Designing a minibinder against a Streptomycetaceae acetyltransferase

Our target is an acetyltransferase from Streptomycetaceae: MTAVSKRVPAAITTERLVLRLFGPGDADDRYAYQSLPEVARYLYRPPLTREACAESIAARAGGTDWRADGDSLLLAVCRADEPGVMGEVVLTLRSAHARQAEIGWVFNPRYAGQGYATEAASALISLAFGQLDAHRVFARLDVLNTASVRVCERLGMRREAHLIDNDLDGDRWGSEYVYALLAREWTG

Our starting minibinder has 64 residues: MLEYIRRLLGSRQFRYLMDTIRAAKKANKSAENQYFEVDKETRKLIVYLKDKDGNVVFKFTQYF

Backbone model:
Amino acid sequence: MTAVSKRVPAAITTERLVLRLFGPGDADDRYAYQSLPEVARYLYRPPLTREACAESIAARAGGTDWRADGDSLLLAVCRADEPGVMGEVVLTLRSAHARQAEIGWVFNPRYAGQGYATEAASALISLAFGQLDAHRVFARLDVLNTASVRVCERLGMRREAHLIDNDLDGDRWGSEYVYALLAREWTG
Amino acid sequence: MLEYIRRLLGSRQFRYLMDTIRAAKKANKSAENQYFEVDKETRKLIVYLKDKDGNVVFKFTQYF
Repeated sequence: MTAVSKRVPAAITTERLVLRLFGPGDADDRYAYQSLPEVARYLYRPPLTREACAESIAARAGGTDWRADGDSLLLAVCRADEPGVMGEVVLTLRSAHARQAEIGWVFNPRYAGQGYATEAASALISLAFGQLDAHRVFARLDVLNTASVRVCERLGMRREAHLIDNDLDGDRWGSEYVYALLAREWTG
Repeated sequence: MLEYIRRLLGSRQFRYLMDTIRAAKKANKSAENQYFEVDKETRKLIVYLKDKDGNVVFKFTQYF
């Protein structure tokens, strides 16, 4: 019997990036992108305040185990060769029984167009299918979030659902795609 | 109260809220339940995590 890893790494290094836990000193960098209306538009919530950025970092202090439904790993995405947080990736255990994980990302638009989201998400998917023994990784995203749609497609994910008018953003109905990938489909 | 919050926030905001609560409970193991304060005028939701004695062990704010 092989036990699923109970601990996630504190950091992941890619070709250009370091993915690491947020600390209190990251609140300003996080605020820089989470406060932007164009970032919040696809998350169906108001832009975050500086206080909310700090509070949510504190809520996730100390990392996580990977055992129970709802356990999540939130990592700051940084270039290895310069200071500053460019964005974040999150992996959430949605069903431990069925080994299902959900991936998400939010990036500062300042760093768009350089493949960083794809590189960071790829590293997190490799962790999910490798050490964390996920069977399926999926993403849910607004249909109008074309940048994130492109990331899913570059990752080789399959569009499995188009949920029409499944949520309300103020007085405007919105729609959601579900993209997914199976462990046997993942080559790295 | 939770069903009221669900209807107030919609699915995406409610997912974010529940994910945050779960993370905060992991970081604050003495927390037993969550309690909510809603101000619809300012569109502000305050979440309190309390231990068995009623002490607030963590608090955070979500705007909606």

The site includes a target loop around Tyr44, a helix carrying Glu55 through Arg60, and strands bearing acidic Asp71, Asp142, Asp167 and Glu176 alongside basic Arg94 and Arg140. The binder meets it with its second helix and third strand. All structures and binding outcomes here are computed, not measured. We compare each mutant with the incumbent, the best design so far.

Take R12Y, T20Y and A23M. Binder Arg12 forms salt bridges with target Asp142, Asp167 and Glu176, Thr20 grazes target Ala59, and Ala23 rests against target Arg60. Is the predicted effect on affinity positive, negative, or null? Strongly negative, so we keep the starting design. No reliable pose emerges. Removing a positive charge from an acidic cluster may contribute, but the substitutions cannot be separated.

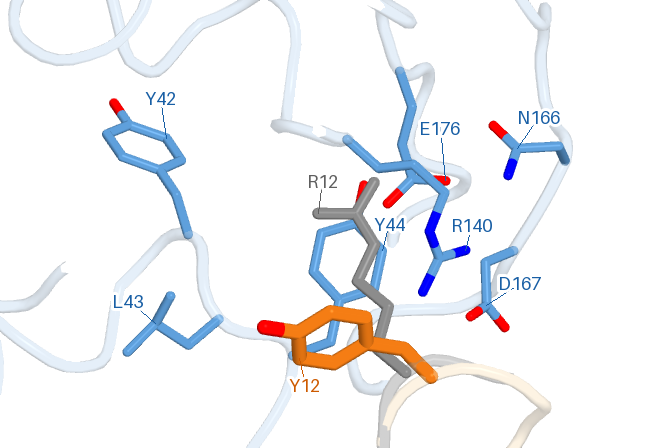
R12Y, with the old side chain gray and the new one orange, near target Tyr44, Asp167 and Glu176 in blue. In every panel, a dashed line is a polar contact in that particular model; some don't hold up in repeat predictions, and the text doesn't count them.

Would R12W with A23M, changing the residues that meet those acids and Arg60, hurt how the binder sticks? Yes, it is predicted to hurt, and the incumbent stays. The binder's placement is again uncertain. Tryptophan cannot make arginine's salt bridges, though methionine remains a suspect too.

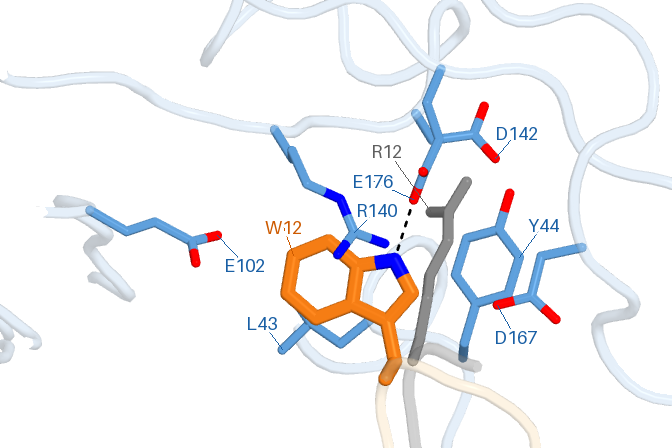
R12W near target Tyr44, Asp142, Asp167 and Glu176.

Now consider R12L, R22V and F58Y. Besides Arg12 at the acidic cluster, these replace Arg22, against target Gly70, and Phe58, against target Ala58 and Ala59. What do they do to binding? They are predicted to impair it, and we drop them. Without a trustworthy pose we cannot assign blame, but this loss occurs without Met23.

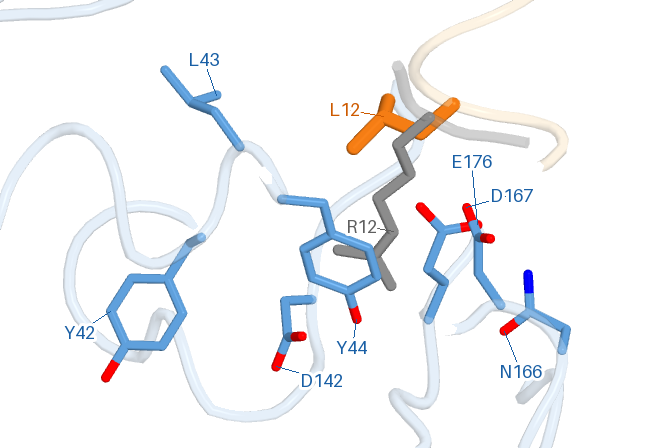
R12L near target Tyr44, Asp142 and Glu176.

Binder Tyr16 skims target Arg45, Leu48 and Ser56, while Phe58 covers those target alanines. After Y16H and F58E, how well does the binder bind? Far less well, the prediction says, so neither stays. The geometry is too uncertain to read, though a carboxylate plausibly makes a poor partner for alanine methyl groups.

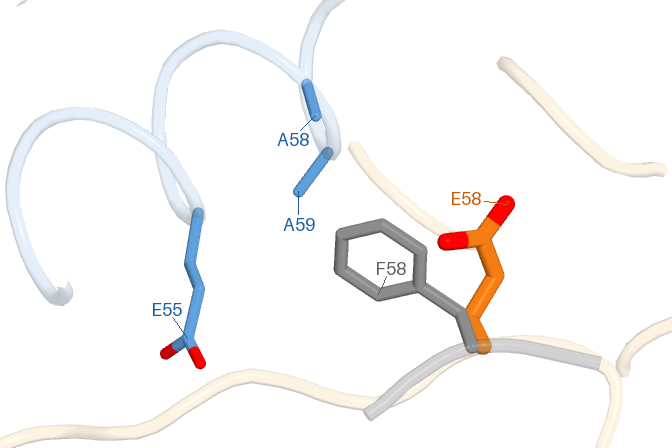
F58E beside target Glu55, Ala58 and Ala59.

A23M and K26Y change the binder's contact with target Arg60 and its salt bridge to target Asp71, respectively. Does predicted affinity rise, fall, or hold? It falls, and the starting design remains, with no dependable pose to explain why. Every mutant carrying Met23 has lost ground, but none carries it alone.

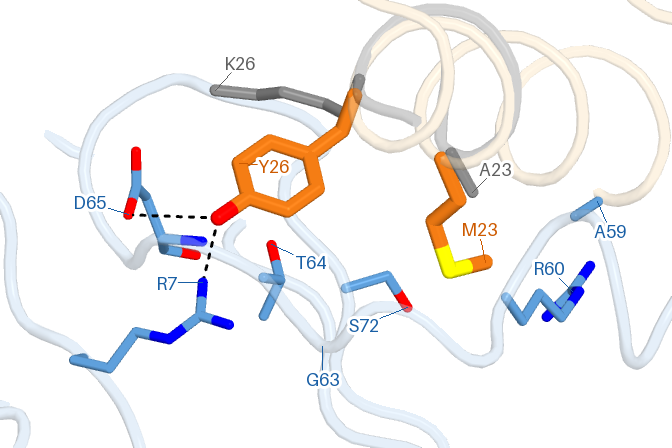
K26Y and A23M near target Ala59, Arg60, Thr64 and Asp65.

Binder Ala27 only brushes target Ala59 and Ala61. Would A27N hurt binding? No, it is predicted to help, and this mutant becomes the incumbent. Asn27 hydrogen-bonds to the backbone of target Ala59, as does binder Ala24, and Thr20 bonds to target Arg60. Arg12 gains a bond to the backbone of target Arg140 but loses its Asp142 and Asp167 salt bridges. The short amide probably suits backbone groups left exposed where the target helix ends.

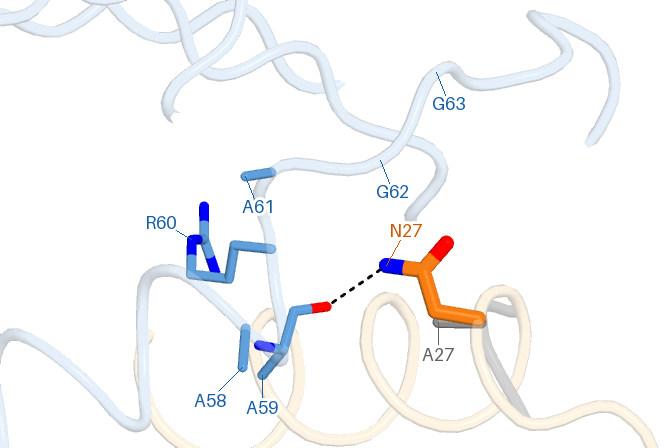
A27N beside target Ala58 through Gly63.

Try R15W with N27Q. Binder Arg15 lies against target Arg94 and Arg140 despite their like charge, and Asn27 holds that backbone bond. The effect on binding? A large predicted loss, so we keep neither. Trp15 hardly reaches Arg94, while the longer Gln27 bonds farther along, to the backbone of target Gly62 and Gly63. Lost contact at position 15 may outweigh any relief from repulsion, although glutamine could share the blame.

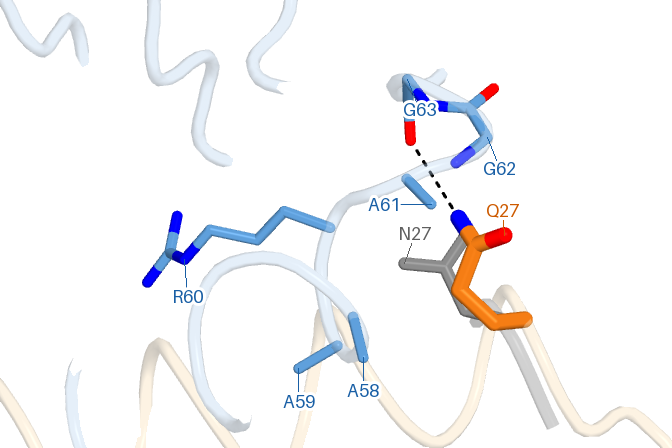
N27Q beside target Ala59, Gly62 and Gly63.

Binder Gln13 bonds to target Tyr44's backbone and touches Tyr44 and Arg45, Arg15 meets the target arginines, and Phe58 the alanines. After Q13A, R15D and F58Y, how well does it bind? Much less well, by prediction, and the incumbent stands. Asp15 forms a salt bridge with target Arg140 and Tyr58 bonds to target Glu55's backbone, but Ala13 keeps little contact, and the bonds from Thr20 and Ala24 vanish. Those losses may outweigh the gains.

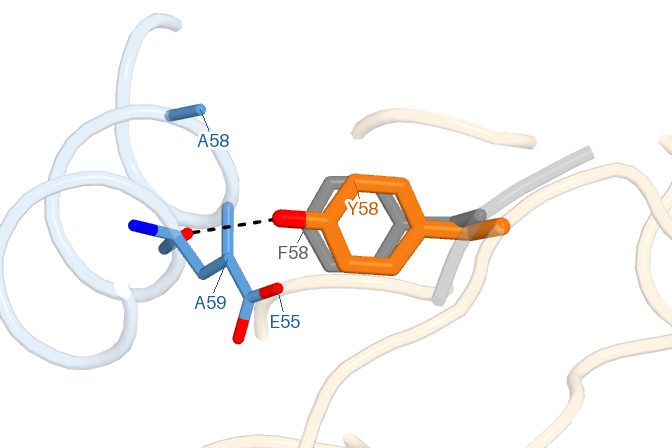
F58Y beside target Glu55, Ala58 and Ala59.

G10S replaces a loop glycine that grazes target Asp167, and R22H an arginine that lies along target Asp69 to Asp71, pairing with the latter's charge. Is the predicted effect positive, negative, or null? Positive, and both join the incumbent. Ser10 settles against target Tyr44 and bonds to its backbone, contacts that Gln13 gives up. His22 touches target Gly70 and hydrogen-bonds to Asp71's backbone and side chain. Either new polar fit could explain the gain.

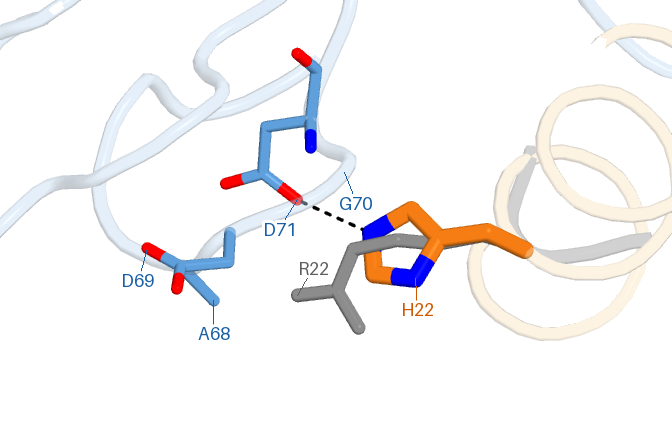
R22H beside target Asp69, Gly70 and Asp71.

Binder Arg15 now sits near target Arg140, Phe58 on the alanines, and Tyr63 against target Thr49. Would R15E, F58Y and Y63L hurt binding? Yes, they are predicted to hurt badly, and we discard them. Glu15 pairs with target Arg94 and Arg140 but approaches acidic Glu102. Tyr58 bonds to the target helix backbone, and Leu63 meets target Pro46 and Thr49. Repulsion from Glu102, or packing lost at binder Ser10, Arg12 and Ala24, may offset the salt bridges.

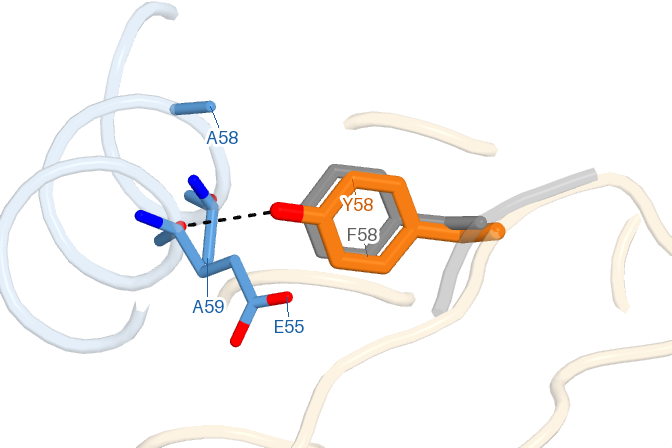
F58Y with target Glu55, Ala58 and Ala59.

Binder Ser11 bonds through its backbone to target Asp167. Briefly, what does S11N do to binding? Essentially nothing, by prediction, so serine stays. Asn11 keeps that bond, leans on Asp167 and bonds to target Asn166's backbone. An added hydrogen bond may merely repay the cost of displacing water.

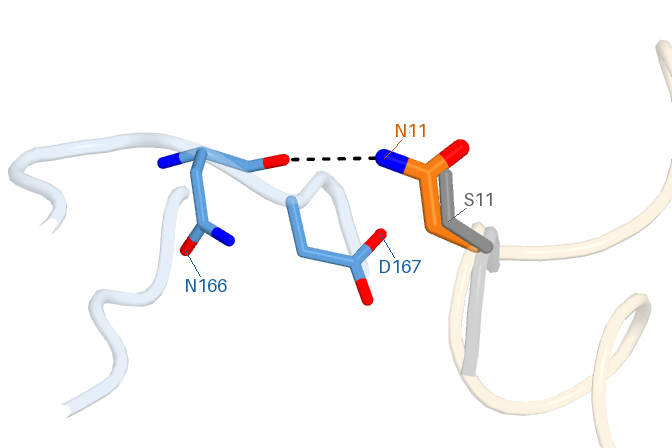
S11N beside target Asn166 and Asp167.

Binder Thr20 lightly touches target Ala59 and Arg60, loop residue Lys29 has no lasting target contact, and Phe58 still covers the alanines. After T20I, K29P and F58Y, how well does it bind? Better, the prediction says, and we carry all three forward. Ile20 nestles against target Ser56, while Tyr58 keeps the alanines, touches target Glu55 and bonds to its backbone. Arg12 regains its salt bridge to target Asp142, though Asn27 loses its Ala59 bond. Fuller coverage of the target helix may help, and Pro29, still off the interface, might stiffen its loop.

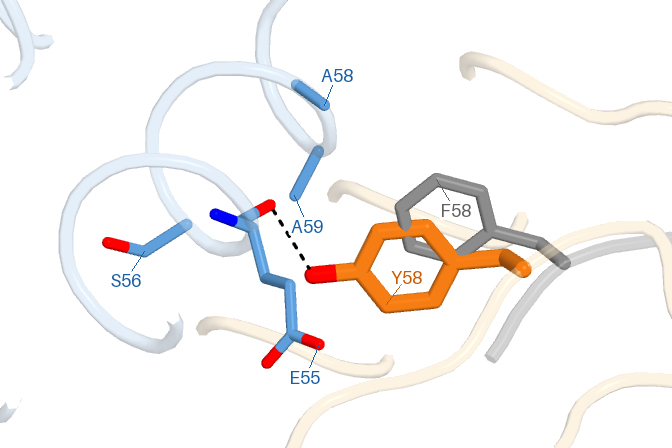
F58Y beside target Glu55, Ser56, Ala58 and Ala59.

Binder Ala23 rests on target Ala59 and Arg60. Is the predicted effect of A23S positive, negative, or null? About null, so alanine stays. Ser23 preserves those contacts and adds a hydrogen bond to target Ser72. Small size may matter more here than polarity.

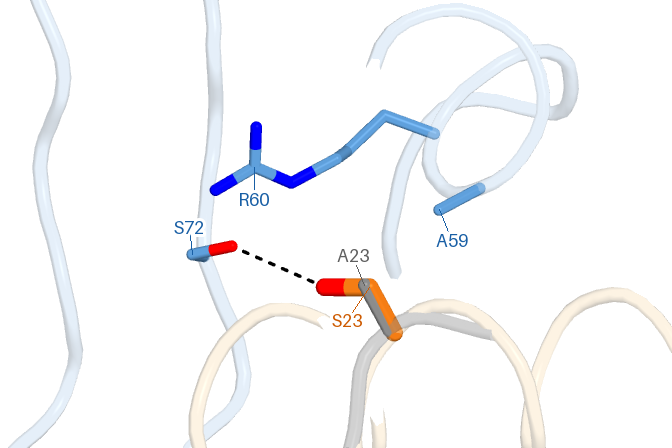
A23S near target Ala59, Arg60 and Ser72.

Would R12H and A23L, replacing the arginine in the target's acidic cluster and that same alanine, weaken binding? Yes, severely in the prediction, and the incumbent holds. His12 still touches target Leu43 and Tyr44 but makes no salt bridges, Leu23 loses target Ala59, and Arg15 loses its bridge to target Glu176. Lost charge pairing and extra bulk at position 23 are both plausible causes.

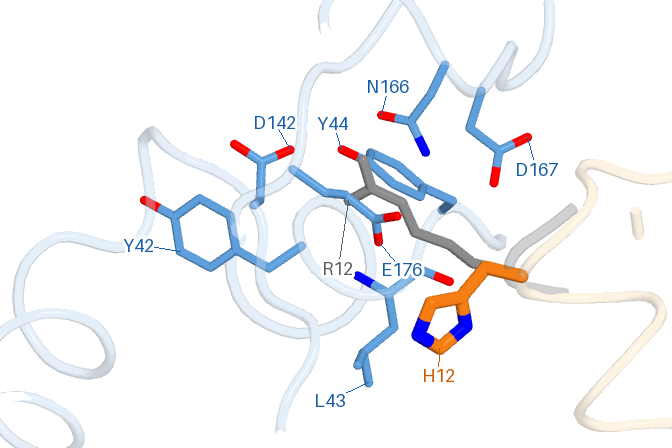
R12H near target Leu43, Tyr44, Asp142 and Glu176.

Consider S11V, R12Q and K26Y. Binder Ser11 bonds to target Asp167, Arg12 engages the acidic cluster, and Lys26 bridges to target Asp65 and Asp71 near Arg67. What happens to binding? It is predicted to stay about the same, so the incumbent remains. Val11 adds contact with Asp167, Gln12 hydrogen-bonds to target Glu176, and Tyr26 lies along target Gly63 to Asp65, bonding to the latter. Arg12's salt bridges are thus replaceable here, perhaps because these contacts compensate.

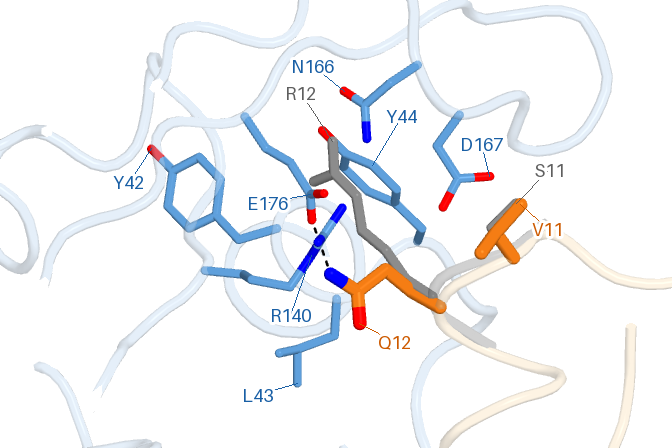
R12Q and S11V near target Tyr44, Asp167 and Glu176.

The best design overall carries G10S, T20I, R22H, A27N, K29P and F58Y, and is predicted to bind far better than the start: MLEYIRRLLSSRQFRYLMDIIHAAKKNNPSAENQYFEVDKETRKLIVYLKDKDGNVVYKFTQYF

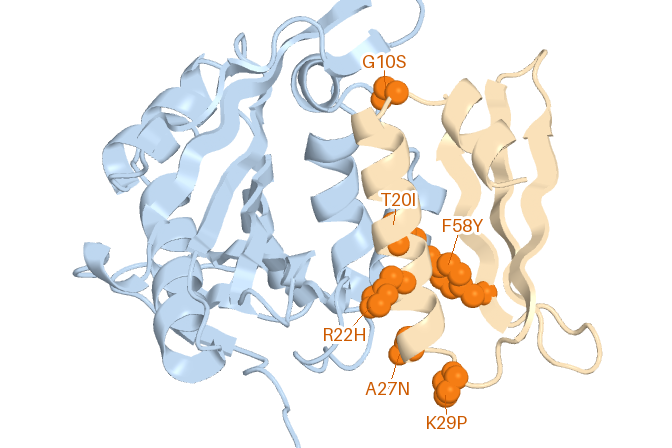
The final complex, target pale blue and binder pale orange, with side chains that differ from the start as orange spheres.

So what does this target want? Along its Glu55 to Arg60 helix, the predictions favor asparagine at binder position 27, the only substitution to help alone, and a small residue at 23. Isoleucine at 20 and tyrosine at 58 are favored as a set with proline at 29. Serine at 10 and histidine at 22 are favored as a pair, offering hydrogen bonds to target Tyr44 and Asp71.

At the target's charged strands, the predictions favor keeping binder Arg12 and Arg15, although glutamine at 12 is tolerated alongside Val11 and Tyr26. They discourage aromatic residues or leucine at 12, acids or tryptophan at 15, bulk at 23 and glutamate at 58, with the caution that each was seen only in combination with other substitutions.